# Substitutions in a Minibinder Against a STAS/SEC14 Domain Protein

The target is a STAS/SEC14 domain-containing protein from *Sphingobium phenoxybenzoativorans*. The chemical problem of the site is that it is mixed. One part is an edge of strand, where greasy side chains alternate with polar ones and the backbone itself can form hydrogen bonds. Beside it lie helices that carry several acidic residues next to nonpolar ones. A binder has to answer charge with charge, grease with grease and exposed backbone with hydrogen bonds, all from one small fold. The binder here is a minibinder of 79 residues, with two strands and three helices.

Target sequence: MTWKFSVDWDPDQLLIMVRCQGLWTMQDTEDFEAGVLNLLDLYQIKRFDMMVDLGLGLTQTAEVAARLMAVDEQFMKRGLRRRAAYSQSAMVRAQVTRLISGKEESRIFPEEETARQWLLAMRRSGVAPAELAHP

Starting minibinder, the first parent sequence: MPPASVRRLLRRARRRRIEIELGNIRFVFDPDGRAYPRLLALLARSRRGSRSRRGRRRSTRERIRRAILRAVRAYLRAA

Modelled complex:
Amino acid sequence: MTWKFSVDWDPDQLLIMVRCQGLWTMQDTEDFEAGVLNLLDLYQIKRFDMMVDLGLGLTQTAEVAARLMAVDEQFMKRGLRRRAAYSQSAMVRAQVTRLISGKEESRIFPEEETARQWLLAMRRSGVAPAELAHP
Amino acid sequence: MPPASVRRLLRRARRRRIEIELGNIRFVFDPDGRAYPRLLALLARSRRGSRSRRGRRRSTRERIRRAILRAVRAYLRAA
Repeated sequence: MTWKFSVDWDPDQLLIMVRCQGLWTMQDTEDFEAGVLNLLDLYQIKRFDMMVDLGLGLTQTAEVAARLMAVDEQFMKRGLRRRAAYSQSAMVRAQVTRLISGKEESRIFPEEETARQWLLAMRRSGVAPAELAHP
Repeated sequence: MPPASVRRLLRRARRRRIEIELGNIRFVFDPDGRAYPRLLALLARSRRGSRSRRGRRRSTRERIRRAILRAVRAYLRAA
């Protein structure tokens, strides 16, 4: 009944925005992977960043957390450059910190804006819009 | 293959965000112009029956792909 995640593609920012809700089953996790991979195929996305809103998420089981790390490796193979997650929950952030330990391309933040600023700061090359440079 | 009037309609529709609920998934995208011809091609391919292997169960990726394409098709018909 209640959705467990949403996926939103922003082609101007080359950004996939993910929002997560609640405790996931292994099926939810597999559906998430399939959803993102289908989005990549549909739009022929070759290179992208990801933001992950964990504000309505819970700490996941060890099994789901491990599966999500394998999913992340699949996304890296498909062109994921950097992933910035955020949550106001210190418990969620602690789980994520342990999971991403030693991965330079992933970070966890307390707030959306700091996550967004980190991704923008890390954006060095690639497509620069020909539009006016002032946001 | 689509007539020019259909292509113009699809181009106008591409300027709007599409929210699609698929069971426990909310899929949100703002399709660009390159996606619509691919969507049509994928819809045509899925109508042929995409199961190619005898006895093999449909993978999660294929199940989700078909659900997304079905929802996009329904959205485009309503537009």

On the target, the strand part of the site runs from F5 to W9. The helical part includes the acidic D28, E30, D31 and D41 and the nonpolar A34, L37 and L42, with Y43 close by. Every structure and every outcome below is computed, not measured: these are plausible predictions from a structural model, and no experiment has confirmed them.

## 1. F27V, F29V and T60W

Carrying F27V, F29V and T60W, the binder is, in relation to the parent sequence, predicted to be impaired in binding. F27 and F29 sit on strand 2 and T60 on helix 3. The set takes aromatic bulk off the strand and adds it to the helix. The model finds no settled placement for the binder before or after, so no contact explains the result or divides the blame. The parent sequence stays as it is.

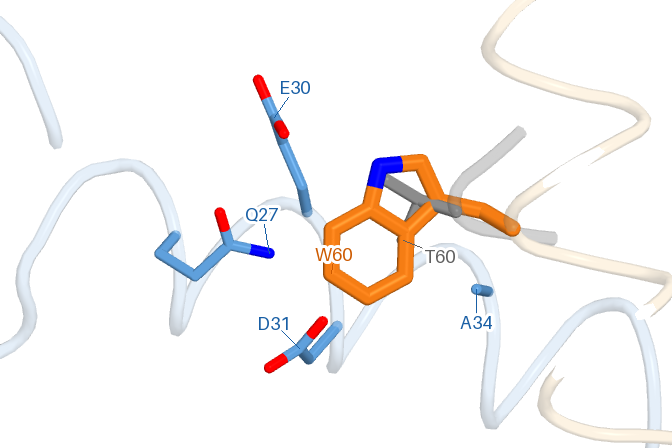
Close-up of T60W, with the old side chain in gray, the new one in orange and the target's Q27, E30, D31 and A34 in blue. These views use one predicted model apiece and draw its polar contacts as dashes; the text follows the consensus of the predictions, so the two can differ.

## 2. L39I

Against the parent sequence, L39I is predicted to leave the binder essentially unchanged. L39 is on helix 2. Leucine and isoleucine have the same atoms and differ only in where the side chain branches, which may be why so little changes. With no settled pose on either side, the contacts cannot test that idea. The substitution is not carried forward.

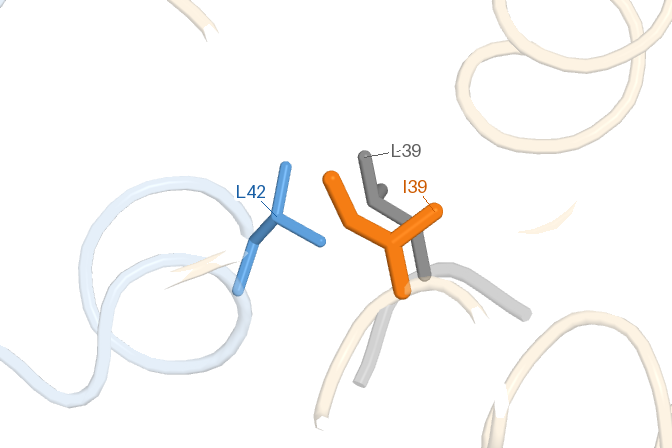
Close-up of L39I beside the target's L42.

## 3. R16E, L39V and S46A

Probably, R16E, L39V and S46A together leave the binder binding the target less tightly. R16 is in a loop, while L39 and S46 are on helix 2. The set reverses a charge, trims a nonpolar side chain and removes a hydroxyl. A new negative charge may suit a partner with so many acidic residues poorly, but this is inference from charge alone, since neither version has a reliable placement. The parent sequence is kept.

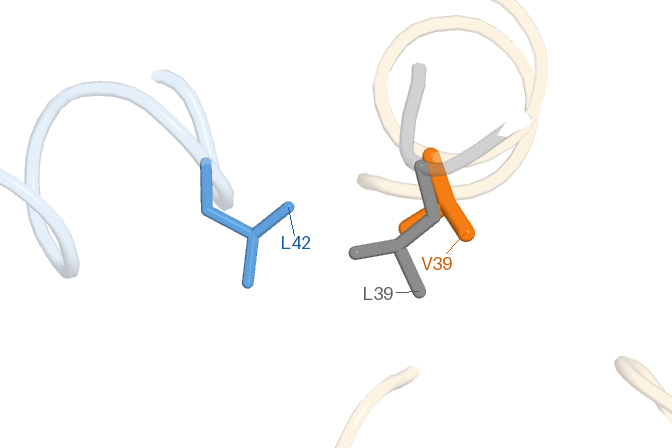
Close-up of L39V beside the target's L42.

## 4. L39V and R65S

Predicted affinity for the variant with L39V and R65S goes down. Valine is a shorter nonpolar side chain than leucine, and on helix 3 the serine replaces a long, positively charged residue with a small polar one. Either change could matter. The model shows no dependable contacts at these positions, so the cause stays open, and neither substitution is kept.

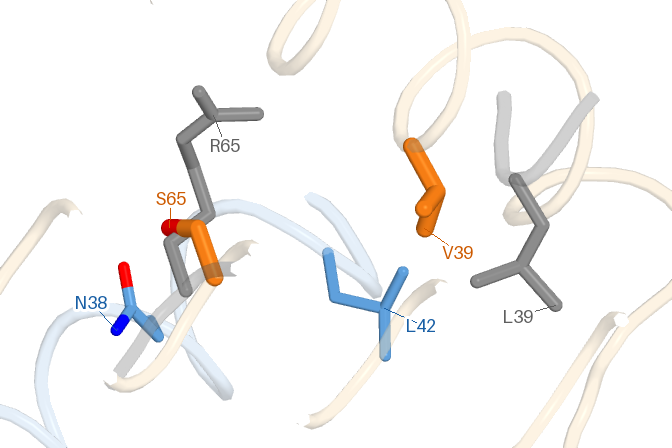
Close-up of R65S and L39V, with the target's N38 and L42.

## 5. F29H

With F29H, the binder is predicted to be impaired in binding in relation to the parent sequence. This substitution stands alone, so the effect belongs to position 29, on strand 2. Histidine keeps an aromatic ring but is smaller and more polar than phenylalanine, so it is probably less at home against nonpolar neighbors. The model still gives no steady contacts to confirm this. F29 remains in the parent sequence.

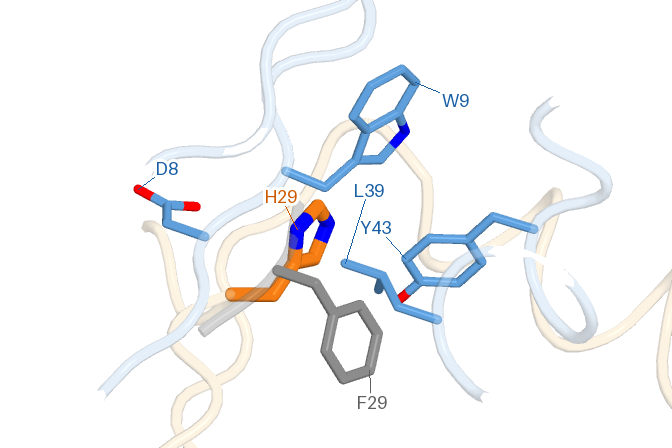
Close-up of F29H, with the target's D8, W9, L39 and Y43.

## 6. R65K and I68V

Against the parent sequence, R65K and I68V are predicted to leave the binder a poorer binder. Both positions are on helix 3. Lysine keeps the positive charge of R65, and valine is a slightly smaller version of isoleucine, so both changes are conservative. Neither version settles into a pose, and nothing in the contacts accounts for the drop. The parent sequence is unchanged.

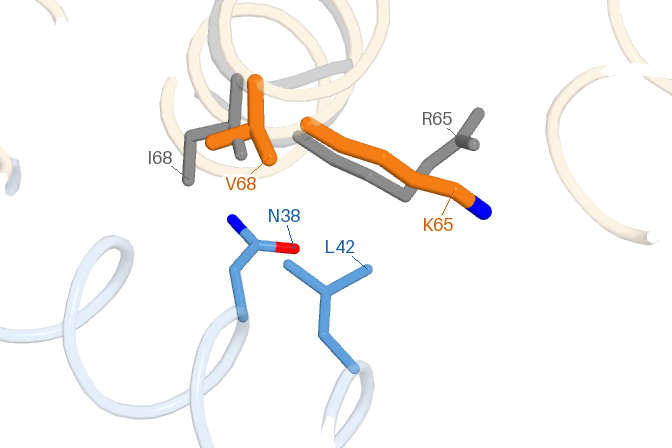
Close-up of I68V and R65K, with the target's N38 and L42.

## 7. I25A, T60S and R65A

Probably, I25A, T60S and R65A leave the binder binding the target more tightly. Before, none of the three positions has a dependable contact. Now A25, on strand 2, rests against the target's F5. On helix 3, S60 hydrogen-bonds to the target's Q27 and D31, and A65 only grazes N38. All three side chains become smaller, which may let the surfaces approach each other, although the round does not show which one matters. All three join the parent sequence.

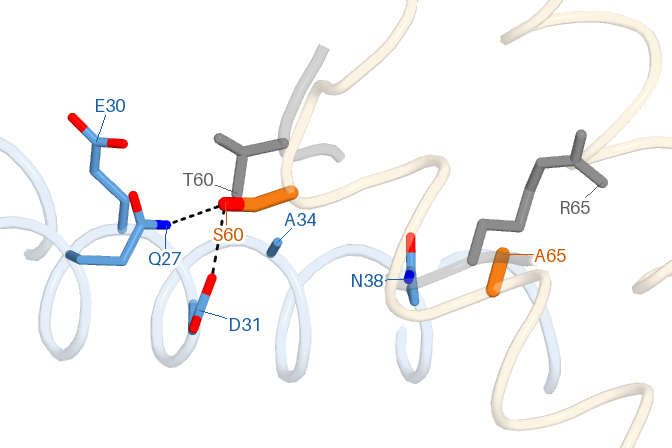
Close-up of T60S and R65A, with the target's Q27, E30, D31, A34 and N38.

## 8. L39N and R61Q

Predicted affinity for the variant with L39N and R61Q goes down. In the parent sequence, L39 lies against the target's L42. R61, on helix 3, forms a salt bridge with D41, hydrogen-bonds to N38 through both side chain and backbone, and rests on A34, L37 and N38. Neither new residue has a reliable contact. Glutamine is uncharged and cannot replace the salt bridge, while asparagine is a polar partner for a leucine, so both may contribute. The parent sequence stands.

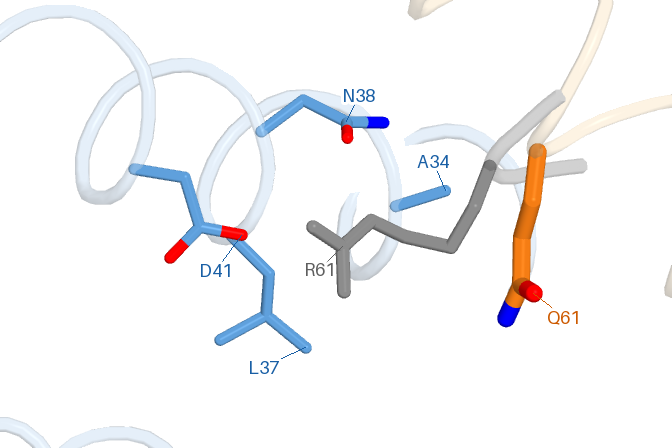
Close-up of R61Q, with the target's A34, L37, N38 and D41.

## 9. G33P

Carrying G33P, the binder is, in relation to the parent sequence, predicted to be improved in binding. Position 33, early in helix 2, has no steady contact with the target before or after, so the effect must be indirect. Elsewhere, V28 gains a backbone-to-backbone hydrogen bond with the target's W9, and F29 settles against the target's L39. Proline is far less flexible than glycine and may steady the binder's own fold. P33 enters the parent sequence.

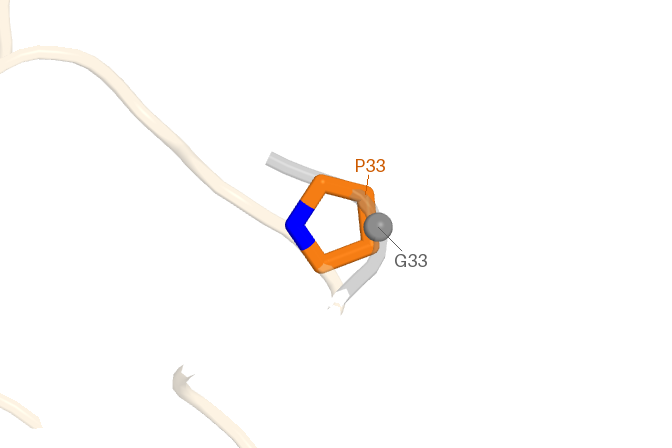
Close-up of G33P, where no target residue is close enough to be drawn.

## 10. R38A and R63A

Against the parent sequence, R38A and R63A are predicted to leave the binder a much poorer binder. On helix 2, the side chain of R38 hydrogen-bonds to Q44 and to the backbone of L42 on the target, and lies along both residues. On helix 3, R63 forms a salt bridge with the target's D31. Alanine has neither the charge nor the length for these roles, and no dependable contact remains at either position. The loss is large but shared, and both arginines stay.

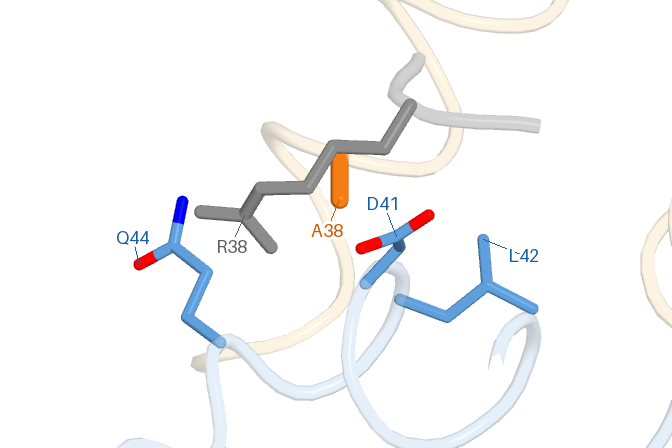
Close-up of R38A, with the target's D41, L42 and Q44.

## 11. E21D and F27T

Probably, E21D and F27T leave the binder binding the target more tightly. E21, on strand 1, only grazes the target's W3, and D21 has no steady contact. F27 rests on the target's F5, V7 and G35, whereas the side chain of T27 hydrogen-bonds to the backbone of V7. A small hydroxyl-bearing residue may suit an exposed strand better than a large ring.

N24 also gains a hydrogen bond to D31, the backbone of V28 one to D8, and D30 now lies against Y43. In exchange, R17 loses its salt bridge with D8, and V28 its backbone pairing with V7 and W9. Both substitutions are carried forward.

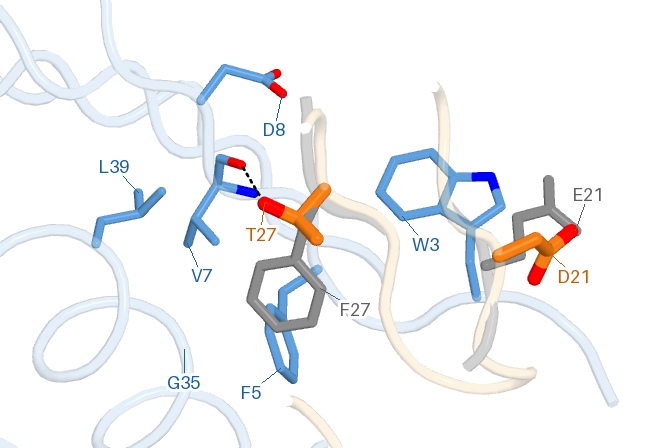
Close-up of F27T and E21D, with the target's W3, F5, V7, D8, G35 and L39.

## 12. P3E, V28I and L42R

Predicted affinity for the variant with P3E, V28I and L42R goes down sharply. Position 3, in a loop, has no steady contact in either version. V28 bonds through its backbone to the target's D8 and rests on it, while I28 pairs backbone to backbone with V7 instead. On helix 2, the binder's L42 lies against the target's N38, and R42 forms a salt bridge with D41. R45 loses its own salt bridge with D41, so the added charge seems to replace an ionic contact, not add one. Small new contacts from A35 and I64 do not compensate. None of the three is kept.

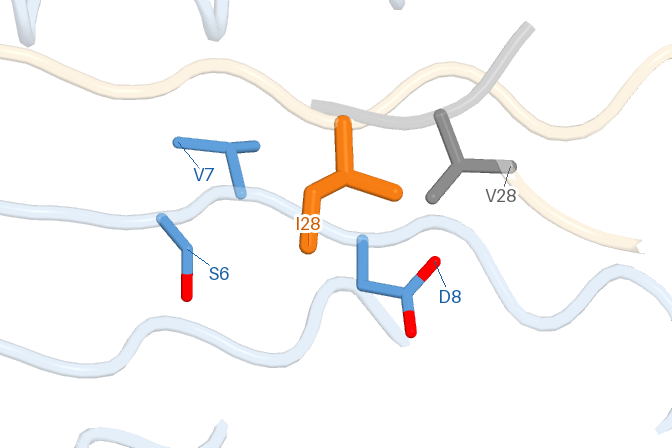
Close-up of V28I in this variant, with the target's S6, V7 and D8.

## 13. V28I and P37R

With V28I and P37R, the binder is predicted to be improved in binding in relation to the parent sequence. Here I28 keeps both of V28's contacts with the target's D8: the backbone hydrogen bond and the packing. Position 37, on helix 2, touches nothing steadily before or after. F29 now reaches the target's L42 and Y43, while the binder's L42 leaves N38 and R45 loses its salt bridge with D41. The extra nonpolar contact may outweigh those losses, but the round cannot credit either substitution alone. Both enter the parent sequence.

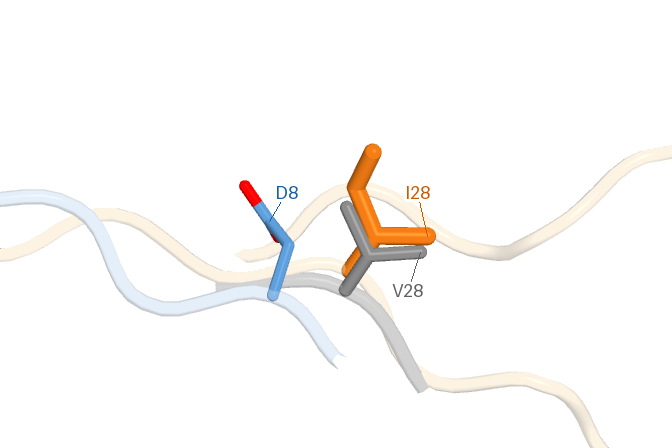
Close-up of V28I in this variant, with the target's D8.

## 14. A35L, G49A and I68L

Against the parent sequence, A35L, G49A and I68L are predicted to leave the binder a better binder. On helix 2, A35 rests on the target's Y43, and the larger L35 covers both L42 and Y43. Position 49 has no steady contact in either version, and position 68, on helix 3, merely brushes L42 throughout. The binder's L42 now lies against the target's N38 and L42, and the side chain of D30 hydrogen-bonds to Y43, replacing a bond from its backbone. F29 gives up L42 and Y43. Greater nonpolar coverage by L35 is a likely contributor, though not an isolated one. All three are carried forward.

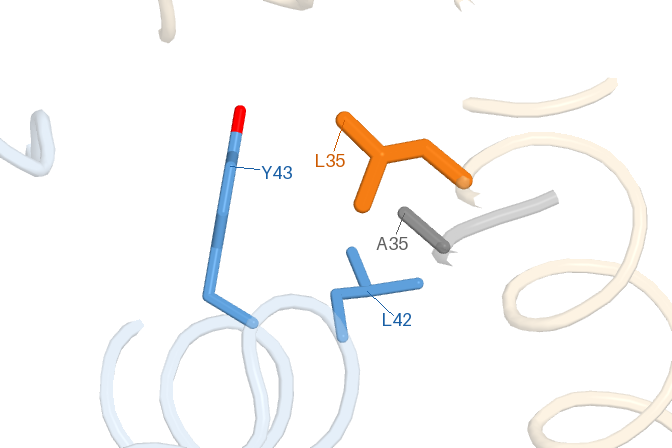
Close-up of A35L, with the target's L42 and Y43.

## 15. I20V and L39I

Probably, I20V and L39I leave the binder binding the target much less tightly. I20, on strand 1, has no steady contact, and neither does V20. L39 lies firmly against the target's L42, but I39 only skims it, perhaps because isoleucine branches closer to the backbone and reaches less far.

The strand shifts as well: T27 loses its hydrogen bond to the backbone of V7, I28 its backbone bond to D8, and N24 its contact with K4. R17 gains a salt bridge with D8, I28 pairs with V7, and F29 touches Y43, without rescuing the prediction. The parent sequence stays.

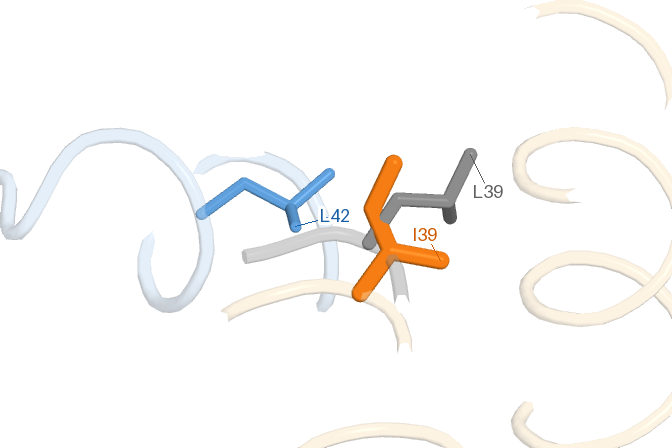
Close-up of L39I beside the target's L42.

## 16. S5D and L42R

Predicted affinity for the variant with S5D and L42R goes down. Position 5, on helix 1, has no steady contact in either version. The binder's L42 rests on the target's N38, D41 and L42. R42 keeps N38 and forms a salt bridge with D41, but loses the target's L42. The ionic gain probably does not repay the lost nonpolar contact. R61 also touches N38, while R26 leaves S6. Neither substitution is kept.

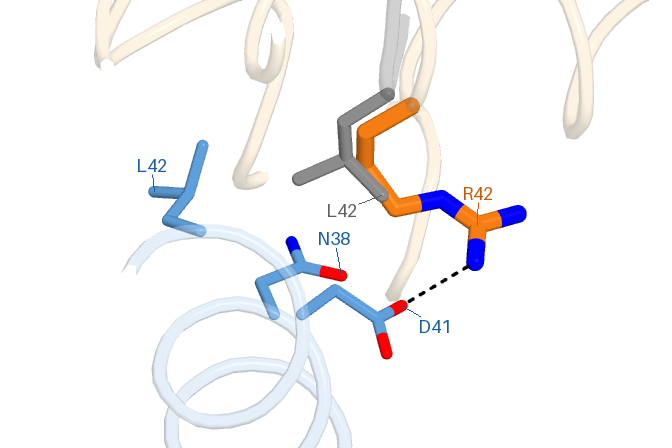
Close-up of L42R in this variant, with the target's N38, D41 and L42.

## 17. L42R and R53L

Carrying L42R and R53L, the binder is, in relation to the parent sequence, predicted to be severely impaired in binding. R42 again forms a salt bridge with the target's D41, this time leaving both N38 and L42. R45 loses its salt bridge with D41, so one ionic contact appears to be traded for another while nonpolar contact is lost. Position 53, also on helix 2, has no steady contact to explain its share. R61 gains a contact with N38. The parent sequence is kept.

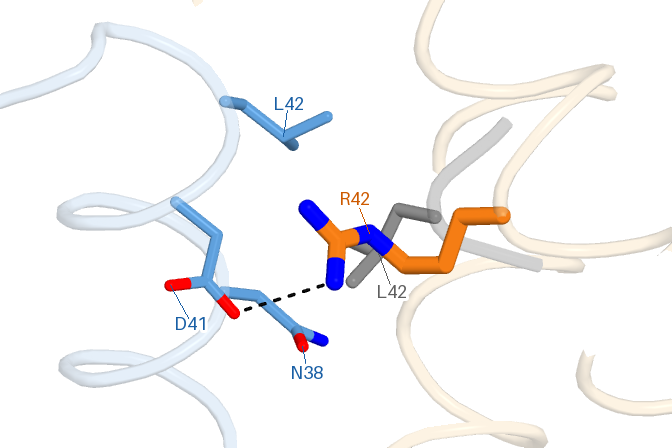
Close-up of L42R in this variant, with the target's N38, D41 and L42.

## 18. R26Y and S60T

Against the parent sequence, R26Y and S60T are predicted to leave the binder a far poorer binder. On strand 2, Y26 keeps every contact of R26: W3 and S6 through packing, F5 and V7 through backbone pairing. On helix 3, S60 hydrogen-bonds to the target's Q27 and D31, whereas T60 only rests on D31 and A34. Threonine's extra methyl group may disturb that close fit. N24 also loses K4 and its backbone pairing with F5, and I28 its backbone bond to D8. Neither substitution is carried forward.

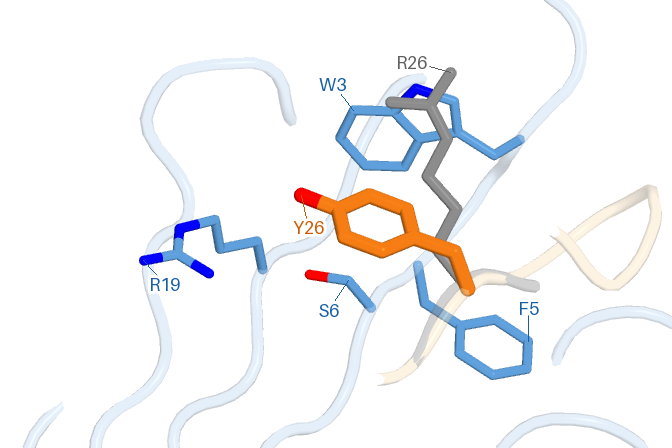
Close-up of R26Y, with the target's W3, F5, S6 and R19.

## 19. R17A and L68F

Probably, R17A and L68F leave the binder binding the target much less tightly. The side chain of R17, in a loop, hydrogen-bonds to the backbone of the target's W9, and alanine has no polar group to do so. On helix 3, L68 brushes L42, while F68 brushes L39 instead, a minor exchange. D30 also loses its hydrogen bond to Y43, and R61 gains a contact with N38. The lost arginine is the clearest candidate, but the pair is not separated. The parent sequence remains.

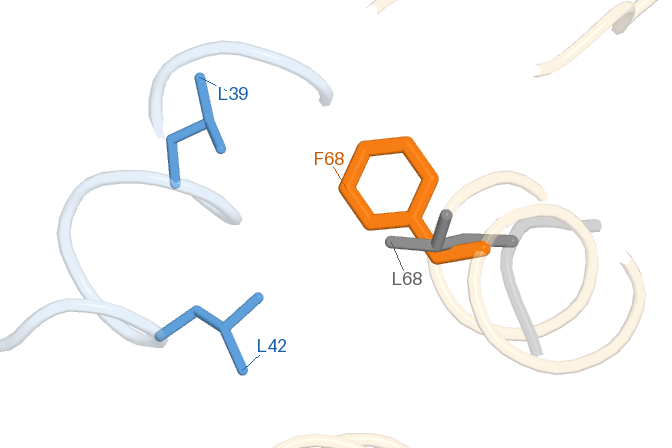
Close-up of L68F, with the target's L39 and L42.

## The best design

The best design overall is the parent sequence as it stands after round 14. It carries E21D, I25A, F27T, V28I, G33P, A35L, P37R, G49A, T60S, R65A and I68L. It is predicted to bind far better than the starting minibinder, and its modelled interface is confident.

Best design: MPPASVRRLLRRARRRRIEIDLGNARTIFDPDPRLYRRLLALLARSRRASRSRRGRRRSSRERIARALLRAVRAYLRAA

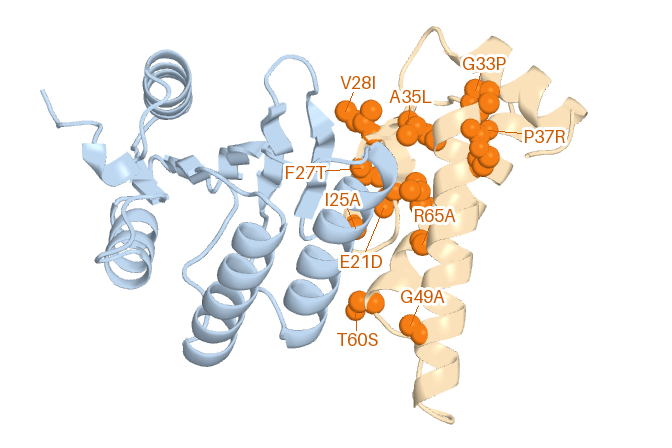
The whole final complex, with the target in pale blue, the binder in pale orange and the side chains that differ from the start shown as orange spheres.

## What this target wants from a binder

The predictions favor a binder that meets the target's acidic helices with arginine. R61 and R45 pair with D41, R63 pairs with D31, and R38 holds L42 and Q44. Replacing R61, or R38 and R63 together, goes with a weaker prediction, though never one arginine at a time. R45 is never substituted, so its value is only suggested by its contacts. R17 seems worth keeping for its bond to the backbone of W9.

Charge does not help everywhere. Position 42 of the binder appears to want leucine: arginine there reaches D41, yet all three variants that carry it fall, each with other substitutions. Position 39 also favors leucine. Isoleucine is neutral in the unsettled starting model but part of a large loss later, and valine and asparagine appear only in weaker combinations. Leucine at position 35 offers nonpolar cover for L42 and Y43.

Along the target's strand, the predictions favor compact residues that leave room for backbone hydrogen bonds: alanine at 25, threonine at 27 and isoleucine at 28. F29 is best left aromatic and nonpolar, since histidine alone weakens the prediction. At position 60, serine looks better than threonine or tryptophan, because it can hydrogen-bond to Q27 and D31.

Proline at 33 helps without touching the target, a reminder that the binder's own fold matters too. What to avoid, then, is losing the arginines that face acids, placing charge where leucine meets leucine, and adding bulk where a small hydroxyl fits. Most of these lessons come from substitutions made together, so they are best treated as leads to test one at a time.